# Nanobody mutations against a Bacteroidota ArsR-type protein

The starting design was a 123-residue nanobody (VHH) set against a largely helical HTH arsR-type domain-containing protein from Bacteroidota. Structures and outcomes here were all computed, and none was measured.

Target sequence: MVHTASFNNSIGFDEDLKIASSILRALAHPLRFKILNFINENDSVNVYSIYSVLNLDQSITSQQLRILREAGVVYTKRKGKEIFYSLQISQLKKIAEILSYFEKT

Starting nanobody: QVQLQESGGGLVQAGGSLRLSCTTSGLTSSIDIISWFRQAPGEEREFVGAISRAIGTTDYADSVKGRFTISRDNAKNTFYLQMNSLKTEDTAVYYCAAYILRSGGRLVLLKYWGQGTQVTVSS

Predicted structure:
Amino acid sequence: MVHTASFNNSIGFDEDLKIASSILRALAHPLRFKILNFINENDSVNVYSIYSVLNLDQSITSQQLRILREAGVVYTKRKGKEIFYSLQISQLKKIAEILSYFEKT
Amino acid sequence: QVQLQESGGGLVQAGGSLRLSCTTSGLTSSIDIISWFRQAPGEEREFVGAISRAIGTTDYADSVKGRFTISRDNAKNTFYLQMNSLKTEDTAVYYCAAYILRSGGRLVLLKYWGQGTQVTVSS
Repeated sequence: MVHTASFNNSIGFDEDLKIASSILRALAHPLRFKILNFINENDSVNVYSIYSVLNLDQSITSQQLRILREAGVVYTKRKGKEIFYSLQISQLKKIAEILSYFEKT
Repeated sequence: QVQLQESGGGLVQAGGSLRLSCTTSGLTSSIDIISWFRQAPGEEREFVGAISRAIGTTDYADSVKGRFTISRDNAKNTFYLQMNSLKTEDTAVYYCAAYILRSGGRLVLLKYWGQGTQVTVSS
């Protein structure tokens, strides 16, 4: 408690806010959230499944997936000739932990 | 399980101000994020801004930064969008959305939409 003000000025506190802001932006867009939910419900999916099942344009889908990947909320794994997208669970848990911390204080 | 209702829309002249409200009910303590979106006729729904309920962190689309402010009133389970210096291009139906990222220590990804409120900015 003694160094709360010093801790609040640390680079770590600023990094937590940046992470929270980045994830909030990635999740708040309705199309990106729809895609993210689809990935969550199916564990691991290729791009074709995403745009075909959700009836989306392929180019738009790829663009939204890139935004989600750059925000760190999904990751890719190559399986043969295909690229599969999965949730980056650690990053999503990190935002959940940050939110839980502030709820308790 | 979460219900959202927007209010406060209406007709306003350019340069004017409006405050929109998003009143939440149901599992309100489980809401992690409240976002505001808008949709003009023939356009896709556009992100306006968001607030994290617990942290109070906000973020805004570039088109509204400096003019719009999101705030909250926990006692009323209500979130506000204060819109200042309104322009005709701000004319749209405004929606709030609630996001629940976790439940009982488990990751969930739930989103609830309100019904929308019309904002019309005349020149």

Numbering is sequential along each chain, with no antibody scheme applied. The nanobody's framework lay over target A28–P30, and CDR3 reached across target F33, L36, N40 and L92. Binder D59 formed a salt bridge with target R25, while binder R53 and R102 paired with target E103.

Each design mutated the parent, meaning the best nanobody up to that point.

## Design 1: R102→G

R102→G in CDR3 was expected to give a weaker binder, and was dropped. The arginine had touched target A96, hydrogen-bonded to S100 and paired with E103. Glycine can do none of this and may loosen the loop; the mutant had no reliable placement.

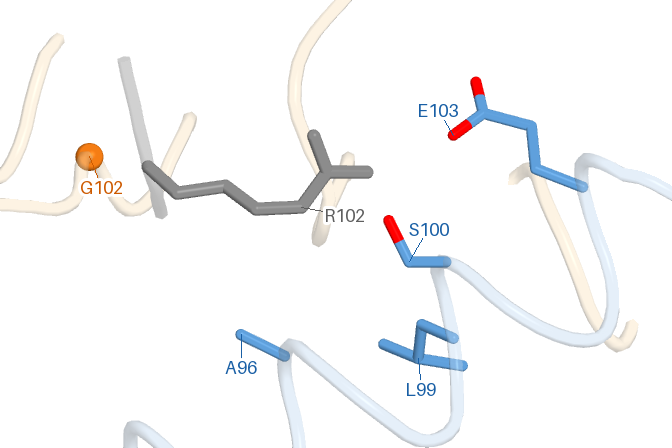
R102→G near target A96, S100 and E103, with the old side chain gray, the new one orange and target residues blue. Only one of the repeated predictions is pictured each time, with dashes for its possible hydrogen bonds; the text counts only contacts that most of the models share.

## Design 2: R53→Q and Y99→T

With R53→Q and Y99→T, the prediction was a weaker binder, so the parent stayed. Binder R53 in CDR2 had paired with target E103, while Y99 in CDR3 covered target L27, A28 and F33. Losing either the charge or the ring could explain the uncertain binding position.

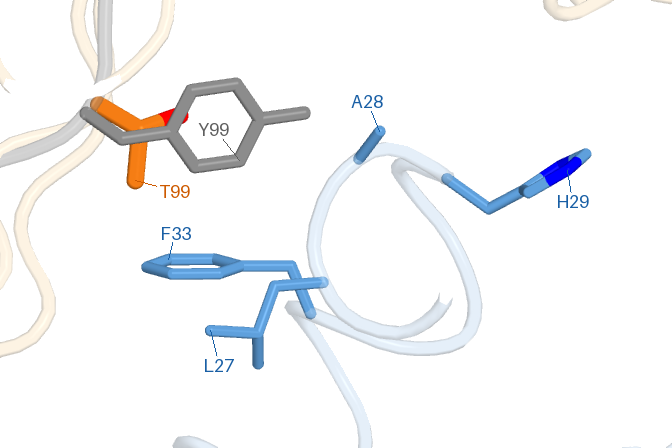
Y99→T beside target L27, A28, H29 and F33.

## Design 3: S29→P and L109→V

Combining S29→P and L109→V was expected to make a weaker binder, and neither was kept. Binder S29 in CDR1 only grazed target E103, but L109 in CDR3 rested against target F33, L36 and N40. No dependable complex emerged; valine may be too short, or proline may distort CDR1.

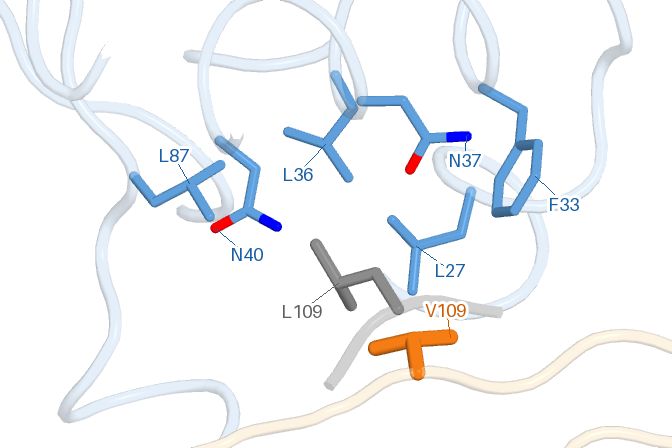
L109→V among target F33, L36, N37 and N40.

## Design 4: T57→L, Y99→L and L109→F

The design carrying T57→L, Y99→L and L109→F was expected to be a stronger binder and became the parent. In CDR2, T57 had merely brushed the target, whereas leucine settled against target A20 and S21. Binder L99 kept target F33 but gave up tyrosine's hydrogen bond to the A28 backbone. Binder F109 retained target F33, L36 and N40 and extended to L87. Better nonpolar coverage plausibly helped, though no one mutation can be credited.

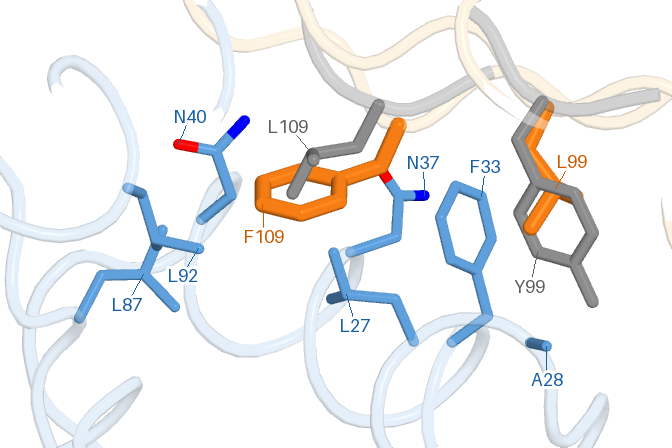
L109→F and Y99→L with target A28, F33, N37, N40 and L87.

## Design 5: F109→R and L110→A

A much weaker binder was predicted for F109→R with L110→A, and the pair was discarded. Binder L110 hardly reached target F33, while F109 filled the patch beside it. The complex could not be modelled reliably, perhaps because arginine brought a charge against nonpolar side chains.

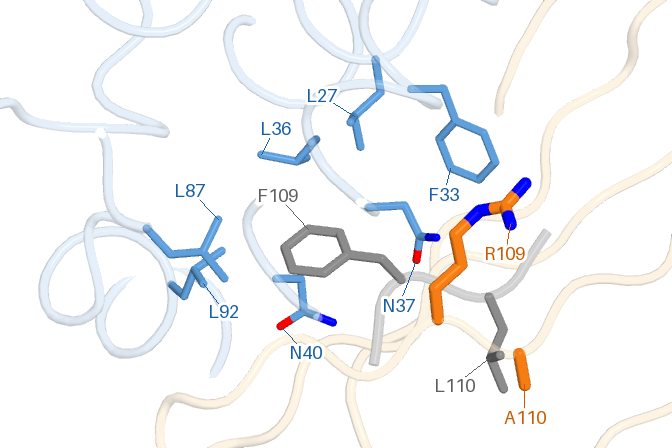
F109→R and L110→A near target F33, L36 and L87.

## Design 6: L57→T and F109→Y

L57→T plus F109→Y was expected to be a far weaker binder, leaving the parent in place. No clear binding position was found. Threonine may have given up leucine's contact with target A20 and S21, and tyrosine added a polar hydroxyl to the ring that sat by target L36 and L87.

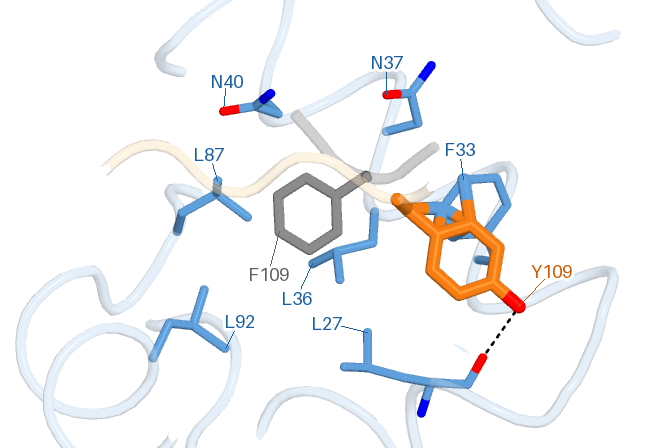
F109→Y beside target F33, L36, L87 and L92.

## Design 7: D59→P and L107→V

Together, D59→P and L107→V gave what was expected to be a much weaker binder, and were rejected. Proline removed the CDR2 charge that paired with target R25. Valine shortened a CDR3 side chain that had leaned on target I89, L92 and K93. Either might explain why placement became unreliable.

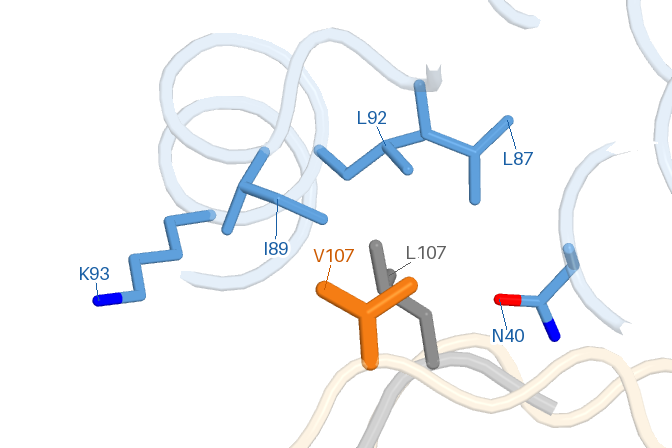
L107→V near target N40, I89, L92 and K93.

## Design 8: L101→M

L101→M was expected to be about as strong a binder as the parent, which was retained. This CDR3 leucine had touched target L27, F33 and A96; methionine met L92 instead as the nanobody shifted. Gains and losses around the interface apparently balanced.

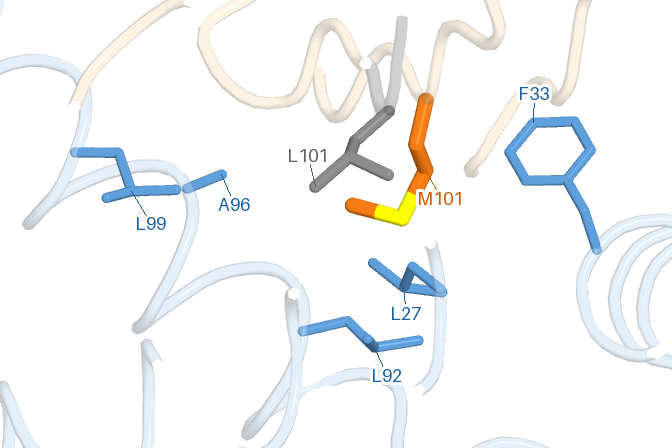
L101→M among target L27, F33, L92 and A96.

## Design 9: I31→T and L107→W

I31→T with L107→W was expected to yield a stronger binder, and both were carried forward. In CDR1, threonine reached target A96, where isoleucine had made no lasting contact. Tryptophan kept the backbone hydrogen bond to target N40 and lay against L92 and K93, leaving I89. Its broad ring may suit leucine and the nonpolar stem of lysine, although the two mutations were not separated.

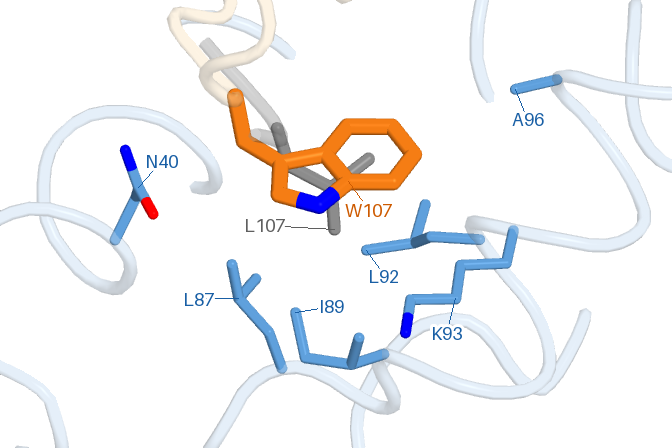
L107→W with target N40, I89, L92 and K93.

## Design 10: K111→A

The single mutation K111→A was predicted to make a stronger binder and joined the parent. Both side chains touched target P30 from the end of CDR3. Binder I33 gained contact with target A28, and binder F47 with target R25. Removing a long, charged side chain near target K34 may have eased repulsion or crowding.

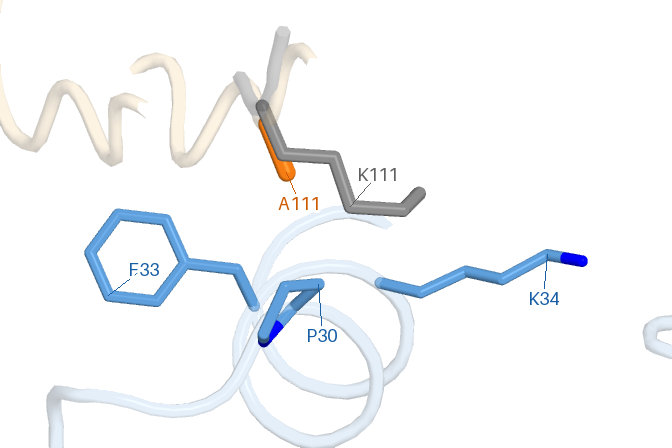
K111→A beside target P30, F33 and K34.

## Design 11: L101→M and W107→L

Pairing L101→M with W107→L was expected to produce a weaker binder, so neither was adopted. Methionine kept target F33 and added A96, while leucine at 107 traded target A96 for I89. Binder V108 lost its backbone hydrogen bond to target N37, though others formed nearby. Since L101→M had been neutral on an earlier parent, losing tryptophan was the likelier cause.

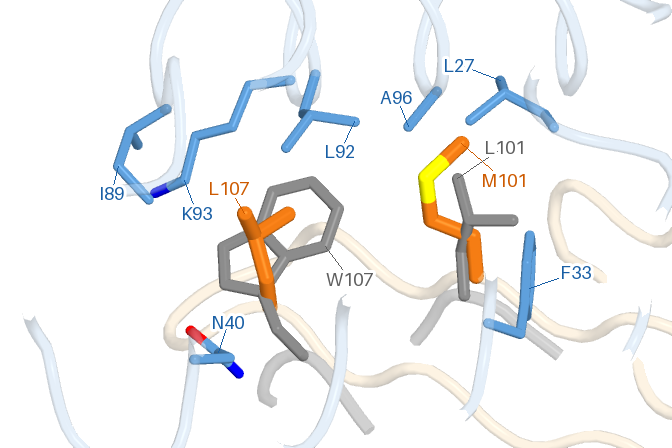
W107→L and L101→M near target F33, I89, L92, K93 and A96.

## Design 12: I100→F and W107→Q

For I100→F with W107→Q, the expectation was a far weaker binder, and the parent stood. Binder I100 had only skimmed target F33, whereas W107 covered target L92, K93 and A96. Polar glutamine may cover that surface poorly, or phenylalanine may disturb CDR3; the resulting position was too uncertain to read.

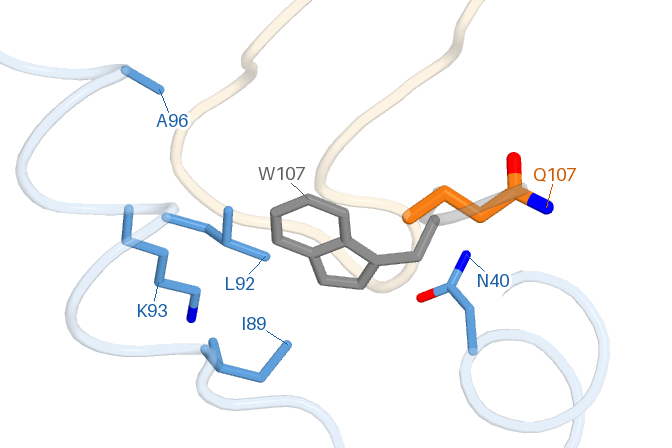
W107→Q beside target L92, K93 and A96.

## Design 13: S29→F and T31→I

S29→F and T31→I, both in CDR1, were expected to give a stronger binder and formed the next parent. Position 29 had no persistent target contact before or after, and restoring isoleucine at 31 lost the contact with target A96. The contacts did not explain this gain.

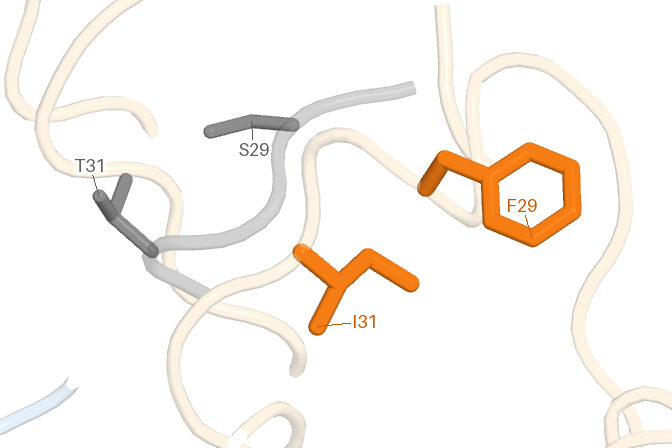
T31→I and S29→F, with the old binder overlaid on the new pose and no target residue near enough to draw.

## Design 14: F109→Y

On its own, F109→Y was expected to make a much weaker binder, and was set aside. Phenylalanine had nestled among target F33, L36, N37, N40, L87 and L92. One added hydroxyl left no trustworthy complex, suggesting that this pocket lacks room or a hydrogen-bond partner for it. That may also account for design 6.

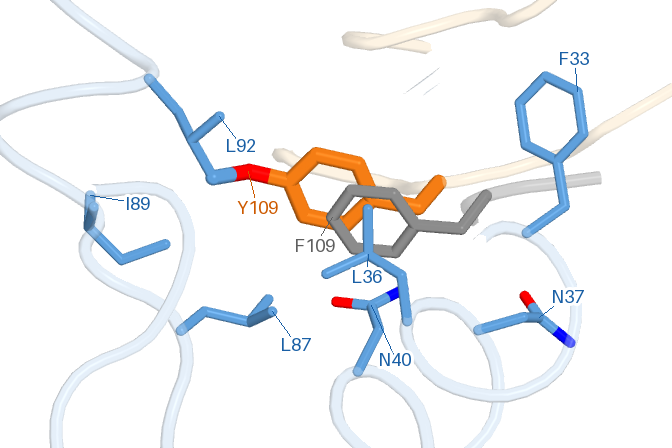
F109→Y among target F33, L36, N37, N40, L87 and L92.

## Design 15: L99→Y and L110→Y

A far weaker binder was expected from L99→Y with L110→Y, and neither was retained. Tyrosine at 99 kept target A28 and F33 but lost P30, while position 110 remained marginal. Binder S35 lost its hydrogen bond to the target A28 backbone, and binder F109 lost target L92. The added bulk may have unseated neighbouring residues.

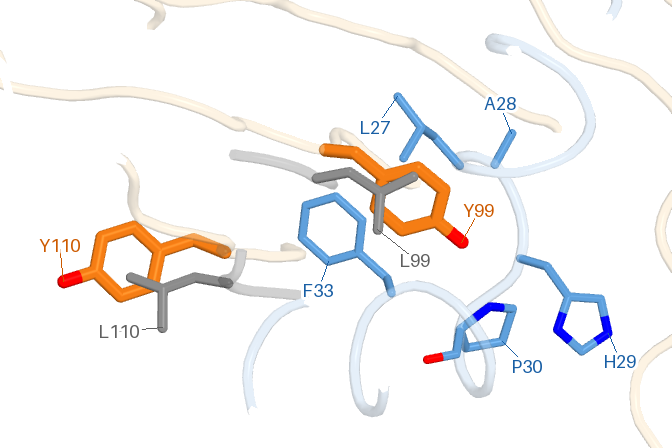
L99→Y and L110→Y near target A28, P30 and F33.

## Design 16: D59→E and F109→T

D59→E combined with F109→T was predicted to be a much weaker binder, so the parent remained. Glutamate preserved the salt bridge to target R25. Threonine hydrogen-bonded to target N37 but no longer reached L87 or L92, and the nanobody shifted. The new bond probably could not repay the lost nonpolar contact, though the longer glutamate may have contributed.

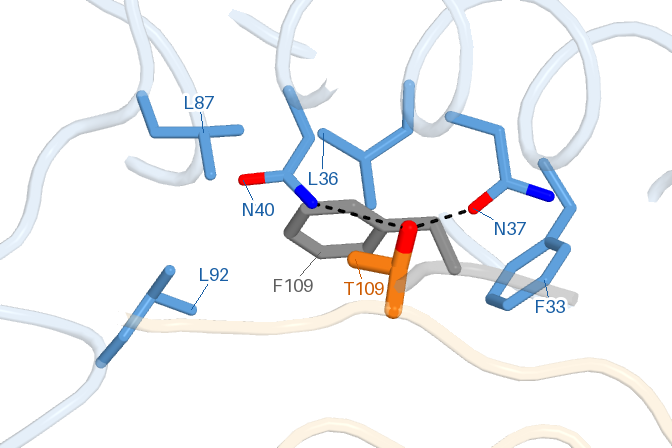
F109→T beside target F33, N37, L87 and L92.

## Design 17: L99→Y, W107→L and F109→L

Restoring starting residues with L99→Y, W107→L and F109→L was expected to give a far weaker binder, and was not kept. Position 99 lost target P30. Position 107 regained target I89 but lost K93, A96 and the N40 hydrogen bond, and 109 withdrew from target F33, L87 and L92. These CDR3 residues seemed to matter as a group.

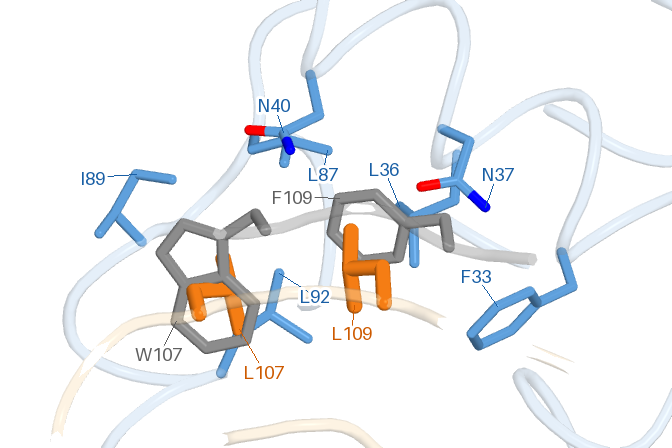
F109→L and W107→L with target F33, N40, L87, L92 and K93.

## The final design and what the target wants

Design 13 was the best overall, with a confidently modelled interface, and was expected to be a much stronger binder than the start. It carried S29→F, T57→L, Y99→L, L107→W, L109→F and K111→A.

Final nanobody: QVQLQESGGGLVQAGGSLRLSCTTSGLTFSIDIISWFRQAPGEEREFVGAISRAIGLTDYADSVKGRFTISRDNAKNTFYLQMNSLKTEDTAVYYCAALILRSGGRWVFLAYWGQGTQVTVSS

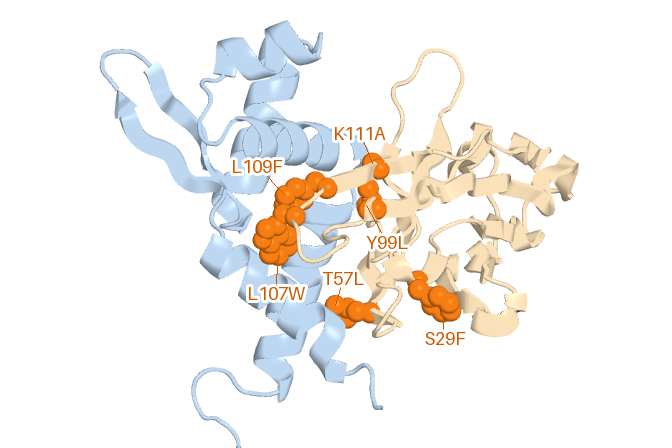
The final complex, with the target pale blue, the binder pale orange and side chains that differ from the start as orange spheres.

The predictions favored a largely nonpolar CDR3: phenylalanine at 109 in the pocket lined by target F33, L36, L87 and L92, tryptophan at 107 over target L92, K93 and A96, leucine at 99 against target A28, P30 and F33, and a small alanine at 111 by target P30. In CDR2, the favored design placed leucine at 57 against target A20, S21 and L24, and aspartate at 59 opposite target R25. Binder I33, F37, F47 and W113 covered target L24–P30, while binder S35, W107 and V108 supplied hydrogen bonds.

The clearest thing to avoid was tyrosine at 109. Glycine at 102 also fared poorly in the starting design, although R102 was not among the final contacts. With less certainty, because they came in combinations, the predictions disfavored charged or small residues at 109, smaller or polar ones at 107, and a return to tyrosine at 99.